Shaping a minibinder against a Streptomyces Tyr recombinase domain-containing protein

The starting design is a 64-residue, three-helix minibinder set against a Tyr recombinase domain-containing protein from Streptomyces. All structures and binding effects here are computed predictions, not laboratory findings.

Target sequence: MYFVFLAWLADRGRTIEHCRQADLDAWHTEKLATRRPAQTFLRWCMKTSRMPRLTLPPQVINQDQAPLHQHRRLAILRRTLNDDSLPLRARVAAALVLLYAQPVTRIVRLTVDDVLDDGAAVTVRLGDPPSPLPEPVASLMRAYVQSRRHLPYASSRSSQWLFPGRQPGQPMNPVSLQVHLRKIGVRHALRP

Starting binder sequence: SDFFETLKAELLDPGFTDEEFYDIMEELQEMMEEAAENGDDEEEYEELAAQFMFAVSVFAERNQ

The predicted pose of the binder on its target:
Amino acid sequence: MYFVFLAWLADRGRTIEHCRQADLDAWHTEKLATRRPAQTFLRWCMKTSRMPRLTLPPQVINQDQAPLHQHRRLAILRRTLNDDSLPLRARVAAALVLLYAQPVTRIVRLTVDDVLDDGAAVTVRLGDPPSPLPEPVASLMRAYVQSRRHLPYASSRSSQWLFPGRQPGQPMNPVSLQVHLRKIGVRHALRP
Amino acid sequence: SDFFETLKAELLDPGFTDEEFYDIMEELQEMMEEAAENGDDEEEYEELAAQFMFAVSVFAERNQ
């Protein structure tokens, strides 16, 4: 939504710093049917002097069913465990989020050494004591740890991070991990 | 917050694709919307918004 507005301004030859009232009025008239959560973002831009102080239209308070309950949570978990067309990395991360309600900022800090596999059981050092993984997830984790030897970057293959990032020696960025999770249907709205 | 320095380095990588930029910008927007719905002027929203604007500026400069 927000970058759609910024791209629309750029197509009109304008940056957000030089946005005019007529641009903002045209956007709200032309895009009324699209998502309208931009008001908070626009107020922030004005507050922080990234944008001139312009007049926003009155916000229509609409009690649409924007937040969905997690009534599909079990369906997402079932697909995560059973859909082999999905990348192993995303499936493992999604399972950890869905089963342990861990934030992505914690998950990206897991190392390979945090995965304890004694051949019979797999546990993950999410905290102390380590958390056991149920068998379908344990099998995914084993497959993922083994598959890391085939990641596209040499620094990723040798990384100590369970989820290696693009930069050598760094874990995956939490925002990047969340991108992968959302493509499976796991929203970052999971909070501790 | 230390994760956002890693994000900046990734966005500046010449190999970062336009599709990856769109994915990151879209995700930051979703995180900002959630932060706005669940709280007041929290520091989380400010950090996310700053990262979003940085990503937008890098993308715009690459496409000049």

Binder helix 1 and the following loop lie near target R166, Q167 and N173. Helix 2 runs past target V175, V179 and R182 and reaches target Y2 and F3, while helix 3 covers target F41 and W44. Each candidate makes substitutions in the incumbent, the best binder so far.

1. Problem: What do T6->S in helix 1, F16->Y in the loop and Y22->R in helix 2 do together? Solution: The modelled interface improves, and all three carry forward. Position 6 still grazes target N173, position 16 still rests against target R166, and position 22 loses most of its contact with target F3. These contacts do not explain the gain, and no single substitution can be credited.

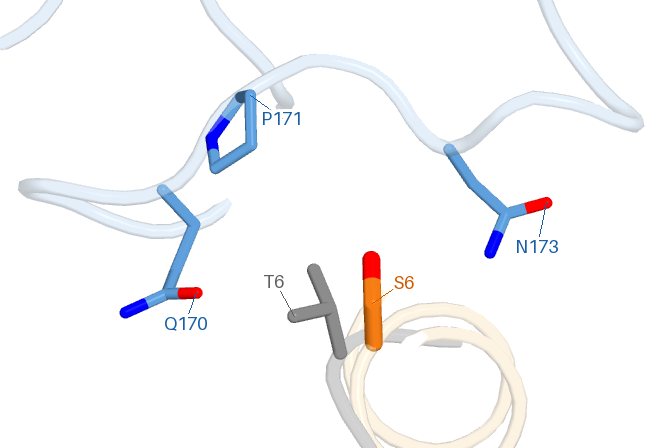
T6->S beside target Q170, P171 and N173, with the old side chain gray, the new one orange and target residues blue. These views use one predicted model apiece and draw its polar contacts as dashes; the text counts only contacts that most of the models share.

2. Problem: How does E30->L in helix 2 fare? Solution: It is predicted to be advantageous and joins the incumbent. Glutamate forms a salt bridge with target R187, whereas leucine lies against target R182. Arginine has a hydrocarbon stalk beneath its charged tip, which may suit a nonpolar neighbor here.

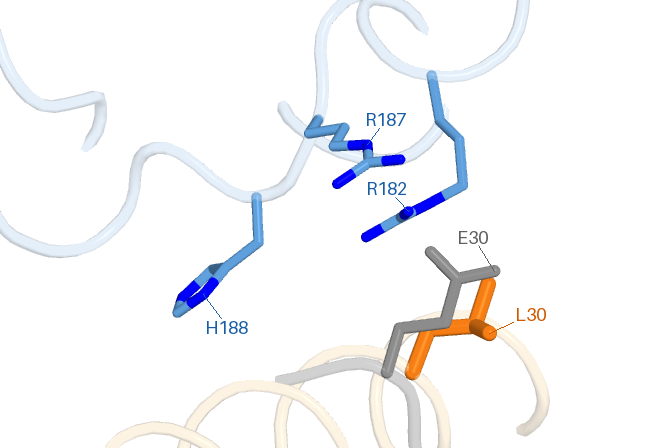
E30->L with target R182, R187 and H188.

3. Problem: What follows from E27->D in helix 2? Solution: It is predicted to be severely damaging, so E27 stays. Glutamate fits against target V175, Q178 and V179 and pairs with the charge of target R182. With aspartate, no reliable placement emerges. The charge is unchanged, so the extra reach of glutamate probably matters.

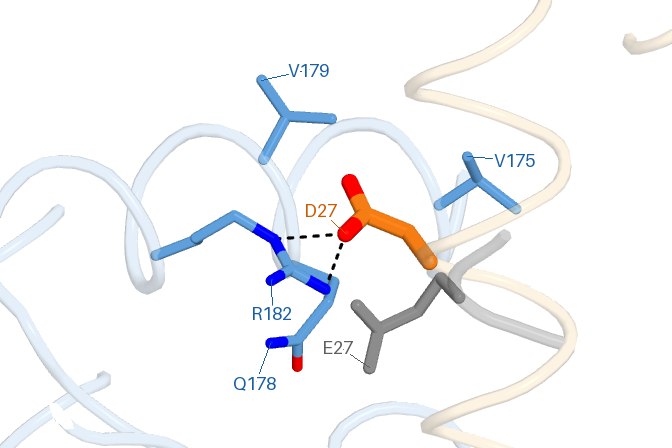
E27->D with target V175, Q178, V179 and R182.

4. Problem: What is the effect of L28->Y in helix 2? Solution: Predicted binding hardly changes, and the incumbent stands. Either side chain meets target V175, so the ring appears to add little. Elsewhere, gains and losses may cancel: binder D13 gains a hydrogen bond to target Q167, while binder F3 and L7 lose contacts with target N173.

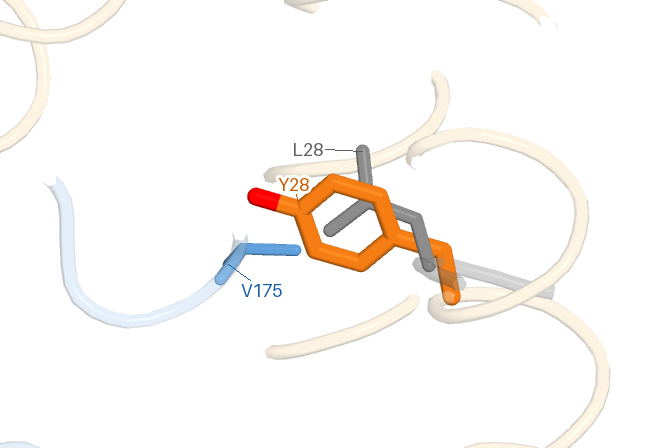
L28->Y with target V175.

5. Problem: How does F3->I in helix 1 compare? Solution: It is predicted to be tolerated, without benefit, and is not kept. Isoleucine loses contact with target T105 but preserves the packing against target P174 and the backbone hydrogen bond to target N173. The aromatic ring seems dispensable.

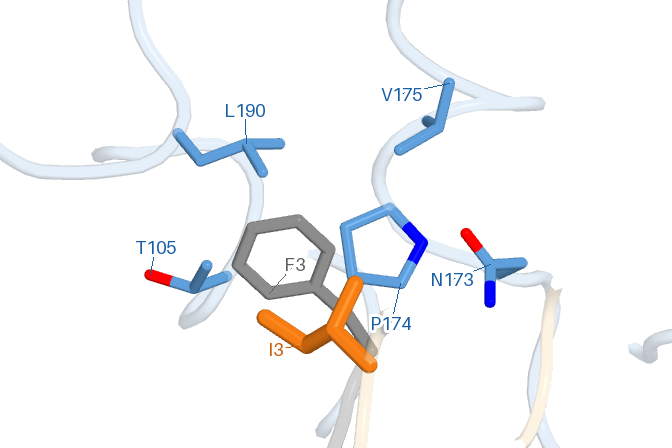
F3->I with target T105, N173, P174, V175 and L190.

6. Problem: What does Y16->L do in the loop? Solution: This substitution is predicted to strengthen binding and is adopted. Leucine, like tyrosine, leans on target R166. Binder S6 gains a hydrogen bond to target N173, while binder I24 leaves target V175 and S176. The smaller side chain may let this region settle differently.

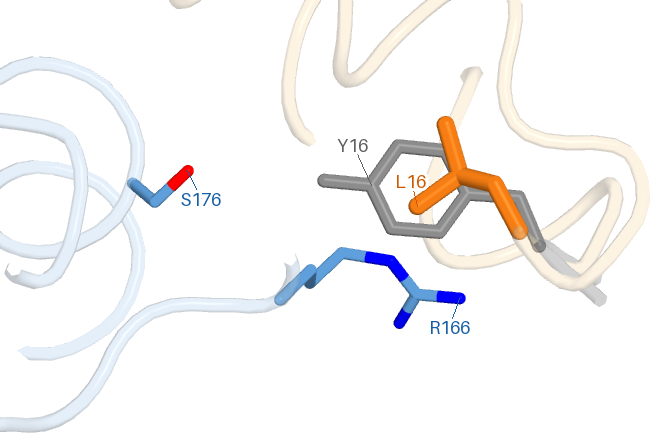
Y16->L with target R166 and S176.

7. Problem: What comes of F4->V in helix 1? Solution: The modelled interface is about as good as before, and F4 remains. Phenylalanine only brushes target R191, and valine has no lasting partner, suggesting a peripheral position. A salt bridge gained between binder D2 and target R109 brings no clear advantage.

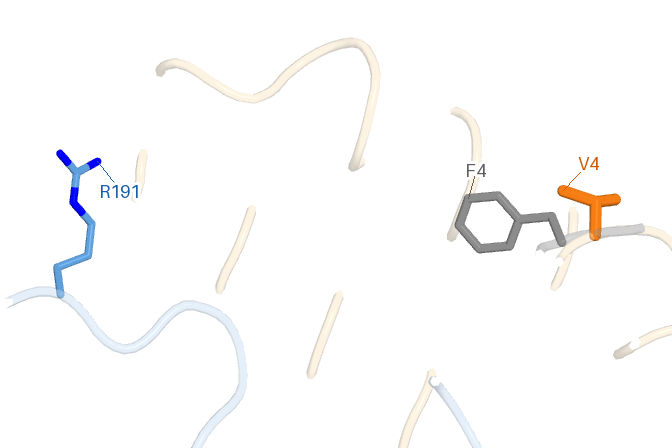
F4->V with target R191.

8. Problem: How does the loop substitution D13->E fare? Solution: The modelled interface deteriorates, so D13 is retained. Aspartate forms a salt bridge with target R166, but glutamate lies against target Q167 instead. The added methylene probably carries the charge out of position.

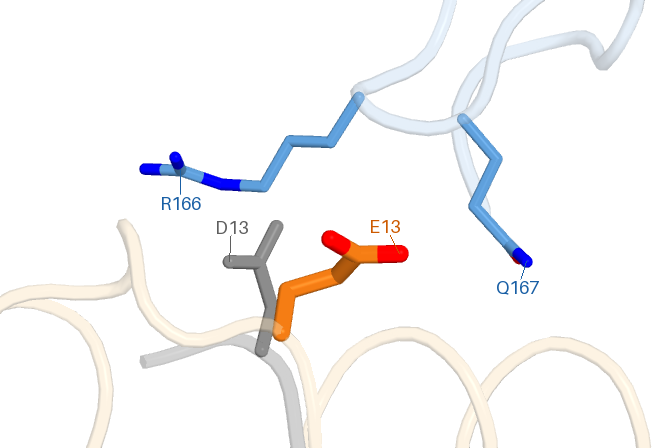
D13->E with target R166 and Q167.

9. Problem: What happens with Y45->N in helix 3? Solution: It is predicted to weaken binding greatly and is rejected. Tyrosine contacts target T40 and W44 and hydrogen-bonds to the backbone of target F41. Asparagine keeps only the T40 contact, and binder M53 also parts from target R50. A short amide apparently replaces neither the ring's surface nor its reach.

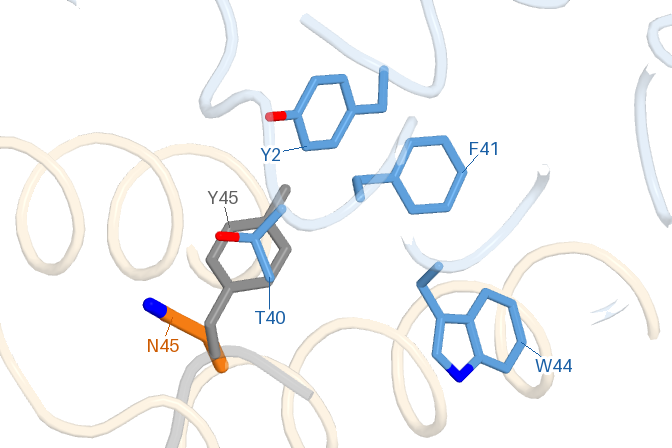
Y45->N with target Y2, T40, F41 and W44.

10. Problem: What results from combining S1->D at the amino terminus, F3->V in helix 1 and A49->W in helix 3? Solution: The set is predicted to be damaging, and none is kept. Position 1 loses a faint contact with target R191, and position 3 gives up target T105, V175, L190 and R191. Tryptophan adds target F41, C45 and R50 to alanine's contact with target W44. However, binder M32 and Y45 lose their interactions with target F41, and binder E46 loses its salt bridge to target K47. Crowding by tryptophan or lost packing at valine could be responsible, but this candidate cannot separate them.

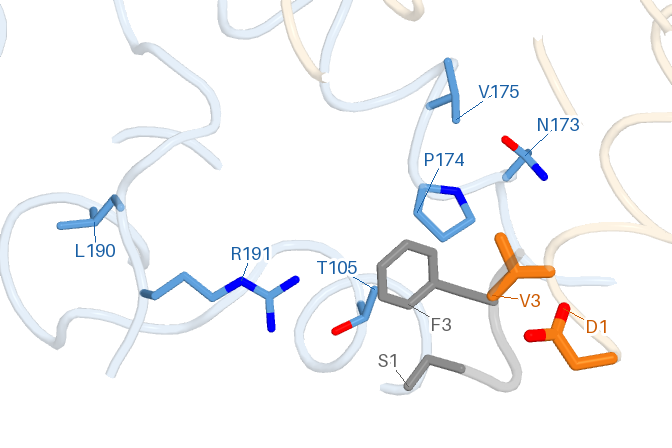
F3->V and S1->D with target T105, N173, P174, V175, L190 and R191.

11. Problem: How do E10->L in helix 1, E37->R in helix 2 and A49->S in helix 3 perform? Solution: Together they are predicted to weaken binding, leaving the incumbent in place. Leucine exchanges contact with target R166 and a hydrogen bond to target S176 for packing against target N173, V175 and S176, and nearby helix 1 contacts rearrange. Position 37 loses its salt bridge to target R36, which may repel the new arginine. Serine still touches target W44. The blame cannot be assigned to one substitution.

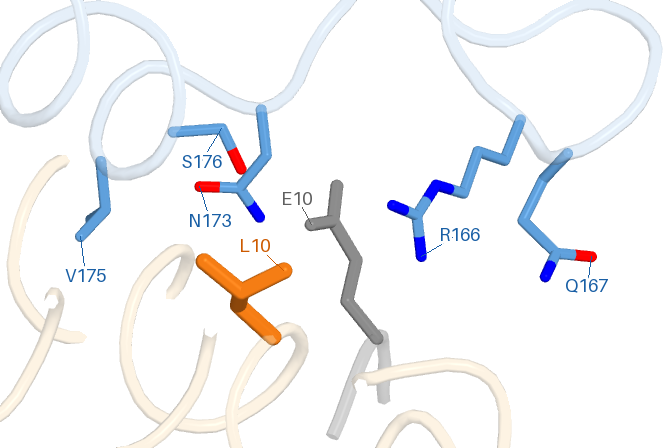
E10->L with target R166, Q167, N173, V175 and S176.

12. Problem: What is the effect of E10->D in helix 1? Solution: The modelled interface improves, making this candidate the incumbent. Aspartate stays against target R166 but hydrogen-bonds to target Q167 instead of S176. Binder D13 also bonds to that glutamine, and binder E26 gains packing against target R182. The shorter acid seems better matched to the target loop.

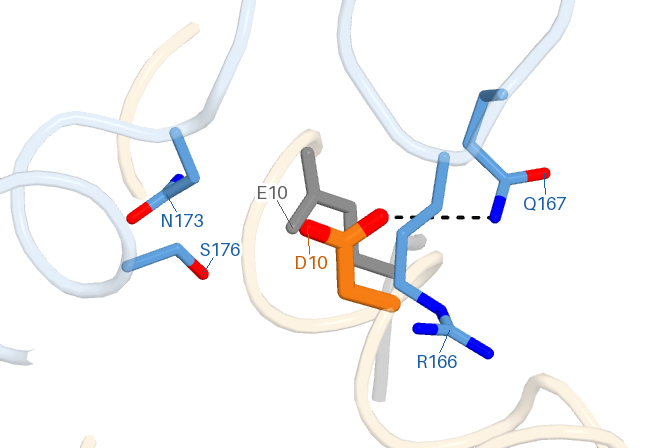
E10->D with target R166, Q167, N173 and S176.

13. Problem: What does N38->A do in helix 2? Solution: Predicted binding is essentially level, and N38 stays. Neither residue makes a persistent contact with the target, which probably explains the indifference.

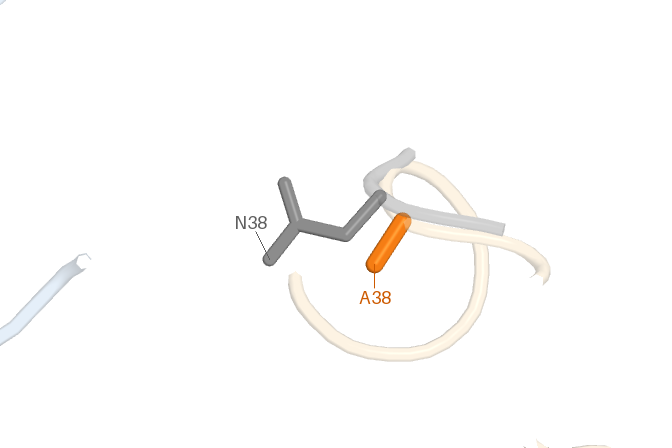
N38->A, with no target residue near enough to draw.

14. Problem: How does E33->A in helix 2 compare? Solution: It is predicted to be tolerated but does not displace the incumbent. Glutamate rests on target P37, whereas alanine just skims target Y2. Binder F59 gains contact with target F3 as binder E26 loses its salt bridge to target R182, possibly an even trade.

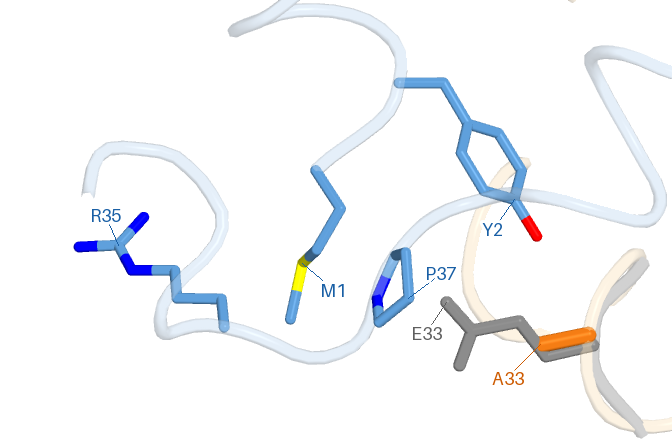
E33->A with target M1, Y2, R35 and P37.

15. Problem: What follows from L30->D in helix 2? Solution: The modelled interface deteriorates, and L30 is retained. Leucine lies along target R182 and R187, while aspartate forms salt bridges with both. Despite some gains elsewhere, binder E27 loses its bridge to target R187, binder E26 its packing against target R182, and binder D13 its bond to target Q167. Leucine outperforms both acids tried here, suggesting that nonpolar cover is worth more than another charge competing for these arginines.

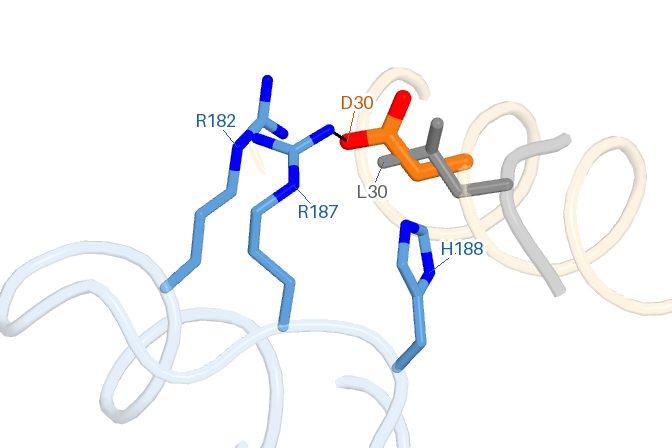
L30->D with target R182, R187 and H188.

The best design is candidate 12, carrying T6->S, E10->D, F16->L, Y22->R and E30->L. It is predicted to bind far better than the start, with a confidently modelled interface.

Final binder sequence: SDFFESLKADLLDPGLTDEEFRDIMEELQLMMEEAAENGDDEEEYEELAAQFMFAVSVFAERNQ

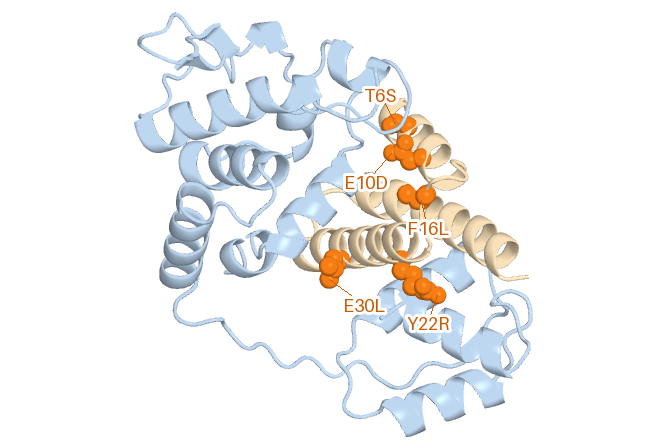
The final complex, with the target pale blue, the binder pale orange and side chains that differ from the start as orange spheres.

Against this target, the predictions most strongly favor keeping binder E27, a long acid reaching target R182 and R187, and binder Y45, an aromatic that spans target T40 and W44 and bonds to the target backbone. Near target R166 and Q167, they favor short acids at binder positions 10 and 13 and leucine at 16. Position 30 does best with leucine, despite its positively charged neighbors. Binder Q29, M32, F52 and M53 cover the target's aromatic patch around Y2 and F41, though no candidate tests them.

Binder positions 3, 4, 28, 33 and 38 accept the single substitutions tried, without gain. The predictions argue against shortening E27, lengthening D13, replacing Y45 with a small polar residue, or placing an acid at position 30.